Editing a minibinder against a DUF2267 protein

The target is a DUF2267 domain-containing protein from Pseudonocardiaceae: MDYHQFVDEVAERADVSREQAEALTRATLWTLGERITGGEARHIAGQLPVELQTRLIAAEEEAEGFSLDEFIRRTAERAGVDRGTADIGTAAVFATLRDTISGDDVRHMMSQLPLEFREVAPGPRLSDVRVTGGDLP

The starting binder has 65 residues: SREERFARDFERASARFQRFSGGGLRRKLERNGRLSREDFENYFEAFVDMLEKFLDKQRRKLRQQ

A model of the two together, with the target as the first chain:
Amino acid sequence: MDYHQFVDEVAERADVSREQAEALTRATLWTLGERITGGEARHIAGQLPVELQTRLIAAEEEAEGFSLDEFIRRTAERAGVDRGTADIGTAAVFATLRDTISGDDVRHMMSQLPLEFREVAPGPRLSDVRVTGGDLP
Amino acid sequence: SREERFARDFERASARFQRFSGGGLRRKLERNGRLSREDFENYFEAFVDMLEKFLDKQRRKLRQQ
């Protein structure tokens, strides 16, 4: 998936403009990079479009241990959107990441996150993804 | 001291940036023998992005006092 396809998918999933989808993508990846370890961030970044790879690289190597609530709050501030839009935007970016990186690497990344993040990833289009309990561990 | 901690944090952030983004730029030079204007522009944009993240992190540290 290239940069244009990634952003278009985020925009469609979140029902926002392309400009907002770019801001949400940047803000969500920035915030995700702070929440996971530097090693995981670099591993995931290698599977992203070139234009997005550095967005995931945090200033520090160590993962911060903040909640989903704080995740969405930082994302909203960084994207310049209200919390509701950031909530939907975060879900859209996570769903698009699942389409972009390998299933094993999605599971590995999610293992560094609290279980509450699992509920975000299934997002508004669950019927299209077939993510019922029998299909995935 | 606060000044020494700030300088150390910046050196660590700069080293992380150079390893990730600088390494990529160096590999392109080795493969192609040259770097394009676009390569430099992308590197500069990545540097600005890193600086924004670093300063944001420093601001958050001050708020927690």

Two binder helices lie across a site that includes target Trp30, the stretch from Gln53 to Ala59, and an acidic loop from Glu60 to Glu64. All structures and binding outcomes here are computed, not measured. Each step edits the reference, meaning the best design so far.

The first step is D49Q+D56E+K57H. Binder Asp49 forms salt bridges with target Arg26 and Arg55, Asp56 with target Arg78, and Lys57 with target Glu60 and Glu64. Is the variant predicted to bind worse? Yes, far worse, with no reliable placement on the target. Disrupted charge pairs may be responsible.

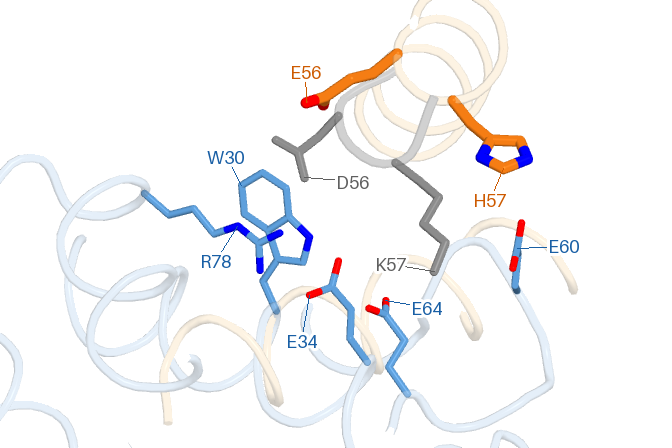
D56E+K57H overlaid on the reference pose near target Trp30, Glu60 and Arg78, with old side chains gray, new ones orange and target residues blue. Only one of the repeated predictions is pictured each time, with dashes for its possible hydrogen bonds; the text counts only contacts that most of the models share.

In F20Q+F54G+K61E, binder Phe20 starts against target Arg42, Gln53, Thr54 and Ile57, Phe54 grazes target Ala59, and Lys61 pairs with target Glu60. Would the variant outcompete the reference? No, it is predicted to lose badly, and its position is uncertain. Removing two rings and putting an acid near the acidic loop could both hurt.

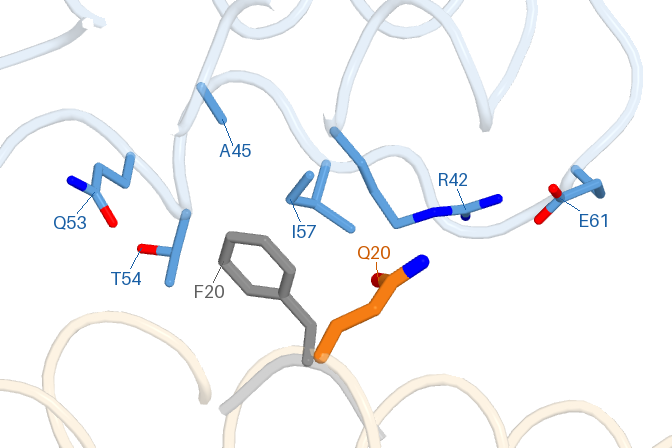
F20Q overlaid on the reference pose near target Arg42, Gln53 and Ile57.

D56E+K57R+K61W changes the binder's partners for target Arg78, Glu60 and Glu64. Does it compromise predicted binding? Yes, severely. No dependable complex emerges, so contacts cannot identify the cause.

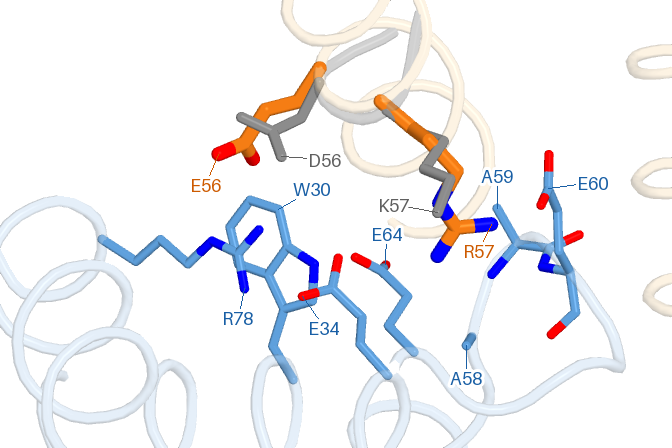
D56E+K57R overlaid on the reference pose near target Trp30, Glu60 and Glu64.

D49V removes the binder acid that bridges target Arg26 and Arg55. Does it give better predicted affinity? Yes, and it becomes the reference. Val49 only brushes target Arg55, and binder Glu52 also loses its bridge to target Arg26. These contacts do not explain the gain, though valine may cost less to shield from water.

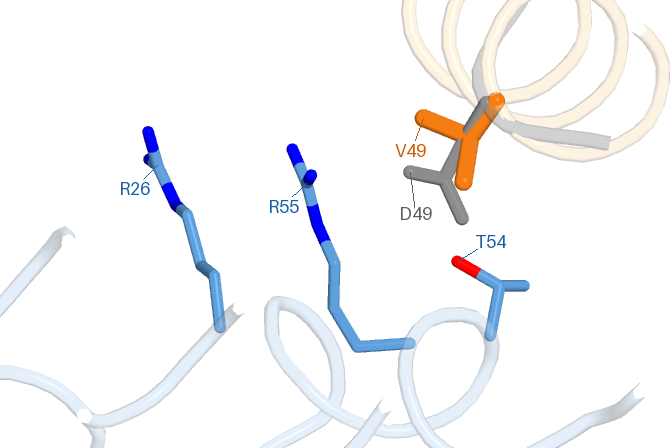
D49V beside target Arg26, Thr54 and Arg55.

Before F20Y+S21F+K57R, binder Phe20 rests on the patch around target Ile57, Ser21 skims target Thr54, and Lys57 pairs with the acidic loop. Should we expect a boost in binding? Yes, a boost is predicted, and all three edits carry forward. Tyr20 hydrogen bonds to target Gln53, while Phe21 covers target Gln53, Thr54 and Ile57. Arg57 keeps both salt bridges and adds a hydrogen bond to the backbone of target Glu62. Fuller packing and extra hydrogen bonds probably help, but the credit cannot be divided.

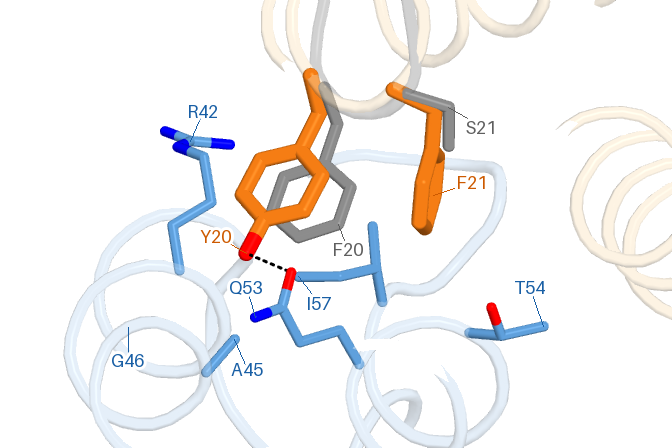
F20Y+S21F beside target Gln53, Thr54 and Ile57.

D9E+E45D+A46E edits binder Asp9, near target Glu60; Glu45, paired with target Arg55; and Ala46, against target Thr54. Does it improve predicted binding? No, binding looks far worse, with no trustworthy pose. Glutamate may crowd the space alanine fills, and the shorter Asp45 may miss its partner.

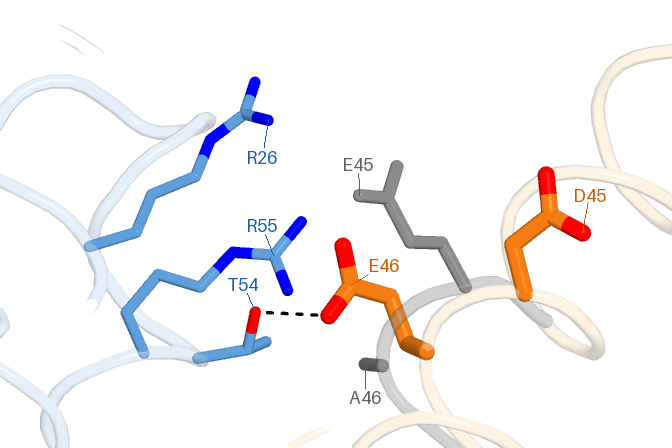
E45D+A46E beside target Arg26, Thr54 and Arg55.

Y20L+E45Y+R57K replaces binder residues that bond to target Gln53, Arg55 and the acidic loop, respectively. Is this a worse binder? Yes, far worse in the prediction. Leu20 touches only target Arg42, Tyr45 trades a salt bridge for a hydrogen bond, and Lys57 loses the bond to target Glu62. These losses plausibly add up.

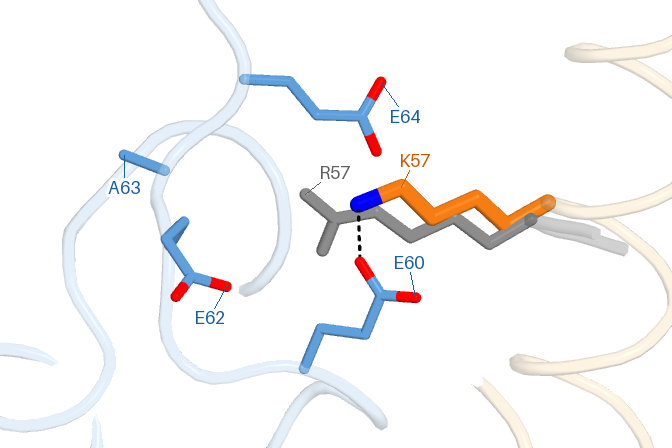
R57K beside target Glu60, Glu62 and Glu64.

Y20L+F54L+R60H changes binder Tyr20 again, along with Phe54, now resting on target Ala59, and Arg60, which bridges target Glu34 and Glu64. Would it outcompete the reference? No, it is predicted to fall far behind. Its placement is unresolved, but lost aromatic surface and positive charge are reasonable suspects.

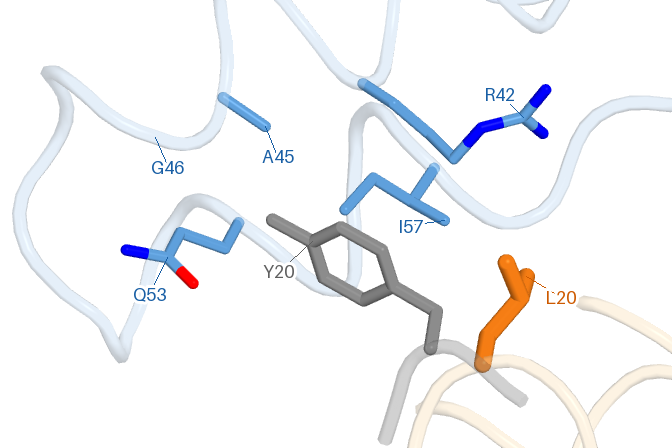
Y20L beside target Arg42, Gln53 and Ile57.

E11R+G24R+V48E alters three binder positions with no consistent target contact. Does it compromise predicted binding? No, it roughly matches the reference, which stays. Arg24 reaches target Val50 and hydrogen bonds to target Gln53. Losses elsewhere may offset this: binder Tyr20 no longer packs against that glutamine, and Arg57 loses its backbone bond.

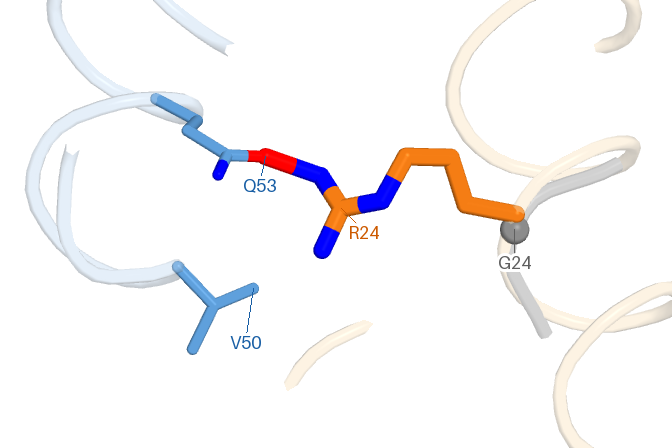
G24R beside target Val50 and Gln53.

In G24R+F47Y+M50F, only binder Met50 starts with a steady contact, on target Ala59. Is predicted affinity better? Yes, and this becomes the reference. Arg24 again meets target Val50 and Gln53, Phe50 lies on target Ala59, and Tyr47 makes no lasting target contact. The ring at 50 may fit more snugly, or Tyr47 may support the fold, but neither edit is tested alone.

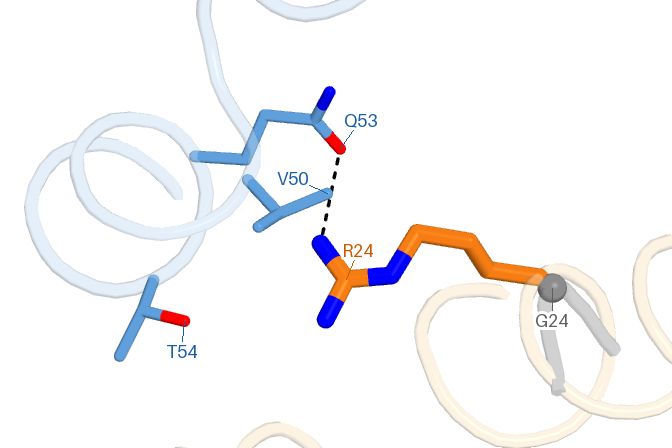
G24R beside target Val50, Gln53 and Thr54.

R19E+F44E+R57A edits two binder residues without steady target contacts, plus Arg57, which holds the acidic loop. Should we expect a boost? No, a decline is predicted. Ala57 just grazes target Glu60, the new glutamates find no partner, and binder Arg16 loses some loop contacts. The missing salt bridges likely matter, though Glu44 could also disturb the fold.

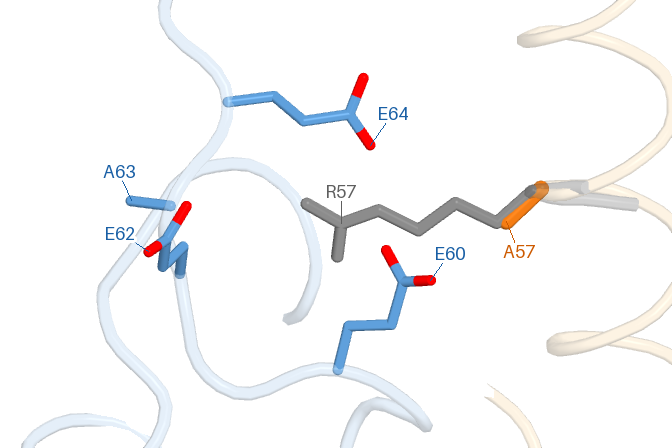
R57A beside target Glu60, Glu62 and Glu64.

R57H changes only the binder arginine that engages target Glu60, Glu62 and Glu64. Does it improve predicted binding? No, it makes it far worse. His57 still touches target Glu60 but loses both salt bridges and the backbone bond, and a new bridge from binder Arg16 does not compensate. Histidine, shorter and mostly uncharged, appears poorly suited to this loop.

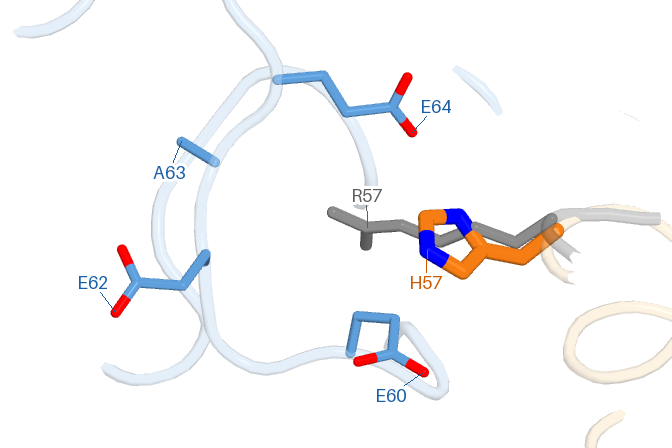
R57H beside target Glu60, Glu62 and Glu64.

Before R16K+R24I+D56T, binder Arg16 bonds to target Glu61 and the backbone of target Ala58 and Ala59. Arg24 meets target Val50 and Gln53, and Asp56 meets target Trp30 and Arg78. Is the variant predicted to bind worse? No, it is about equivalent, and the reference stays. Lys16 and Ile24 lose their predecessors' polar bonds, Thr56 keeps only target Trp30, and binder Arg57 loses a bridge. Relief of repulsion from target Glu34, and new packing of binder Phe54 against target Glu60, may balance this.

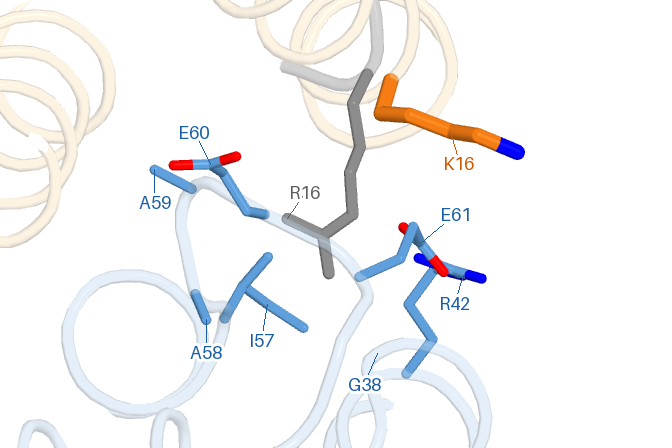
R16K beside target Ala58, Ala59 and Glu61.

F50I+R57F+Q58K edits binder Phe50 on target Ala59, Arg57 on the acidic loop, and Gln58 at the edge of target Glu60. Would it outcompete the reference? No, a heavy loss is predicted, with no settled pose. Phenylalanine cannot replace arginine's salt bridges, which may be part of the reason.

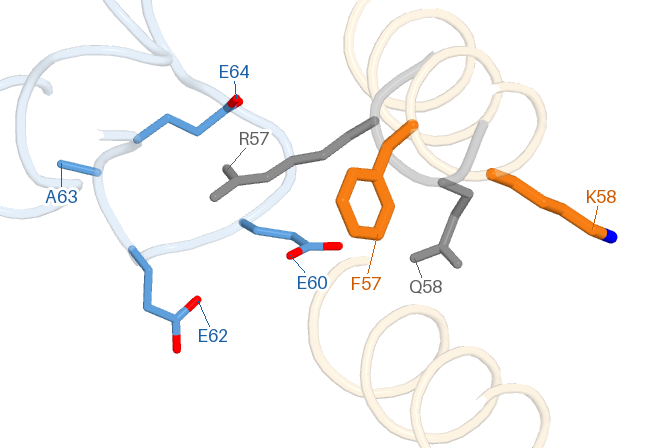
R57F+Q58K overlaid on the reference pose near target Glu60 and Glu64.

R16P+A46V+R60S replaces binder Ala46, against target Thr54, and two arginines that pair with target Glu61, Glu34 and Glu64. Does it compromise predicted binding? Yes, greatly, leaving no credible placement. Besides the lost charges, proline probably disrupts the binder's first helix.

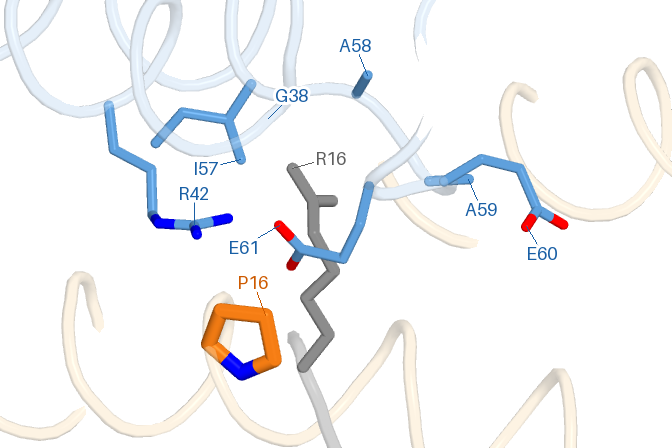
R16P beside target Ala58, Ala59 and Glu61.

F50V+R57Y+Q58N returns to the binder positions facing target Ala59 and the acidic loop. Does it give better affinity? No, predicted affinity is far poorer, and the pose is uncertain. Again, less bulk at 50 and no charge at 57 could both contribute.

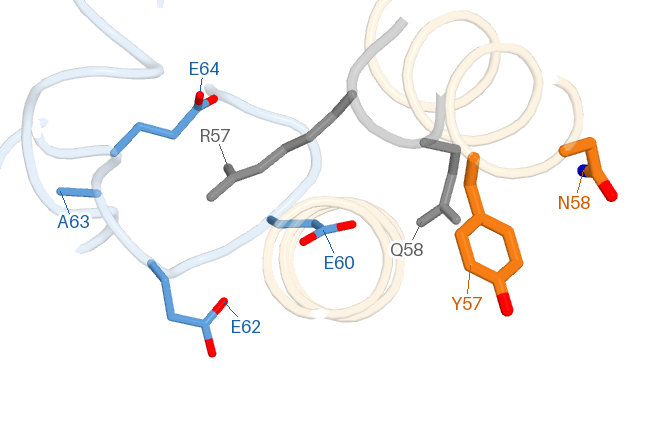
R57Y+Q58N overlaid on the reference pose near target Glu60 and Glu64.

The best design carries F20Y+S21F+G24R+F47Y+D49V+M50F+K57R, has a confidently modelled interface, and is predicted to bind far better than the start: SREERFARDFERASARFQRYFGGRLRRKLERNGRLSREDFENYFEAYVVFLEKFLDRQRRKLRQQ

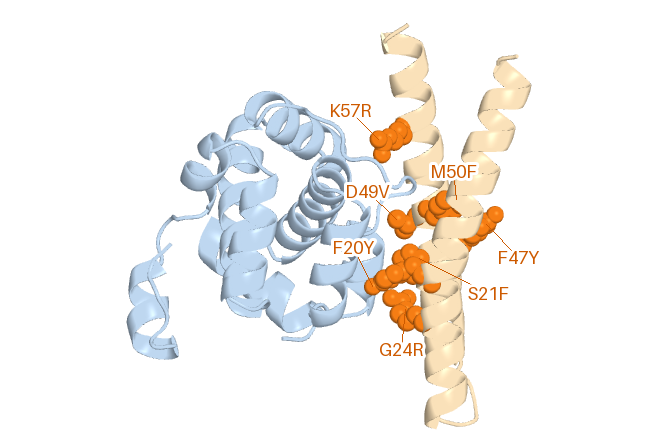
The final complex, with the target pale blue, the binder pale orange and side chains that differ from the start as orange spheres.

The predictions favor a binder that offers positive charge to the target's acidic loop. The clearest case is arginine at binder position 57, accompanied by Arg16, Arg60 and Lys61. They also favor aromatic packing, with Tyr20 and Phe21 around target Gln53 and Ile57, and Phe50 and Phe54 on target Ala59, although that evidence comes from combined edits. At binder position 49, nonpolar valine is preferred to aspartate despite the lost salt bridges. Binder Lys53, never edited, lies on target Trp30 and hydrogen bonds to the target backbone.

Binder positions 16, 24 and 56 appear to have some latitude, accepting lysine, isoleucine and threonine together. The predictions argue against histidine at 57 and, less directly, against other uncharged residues there, losing the ring at 20, enlarging Ala46, removing the charge at 60 or 61, and placing proline at 16.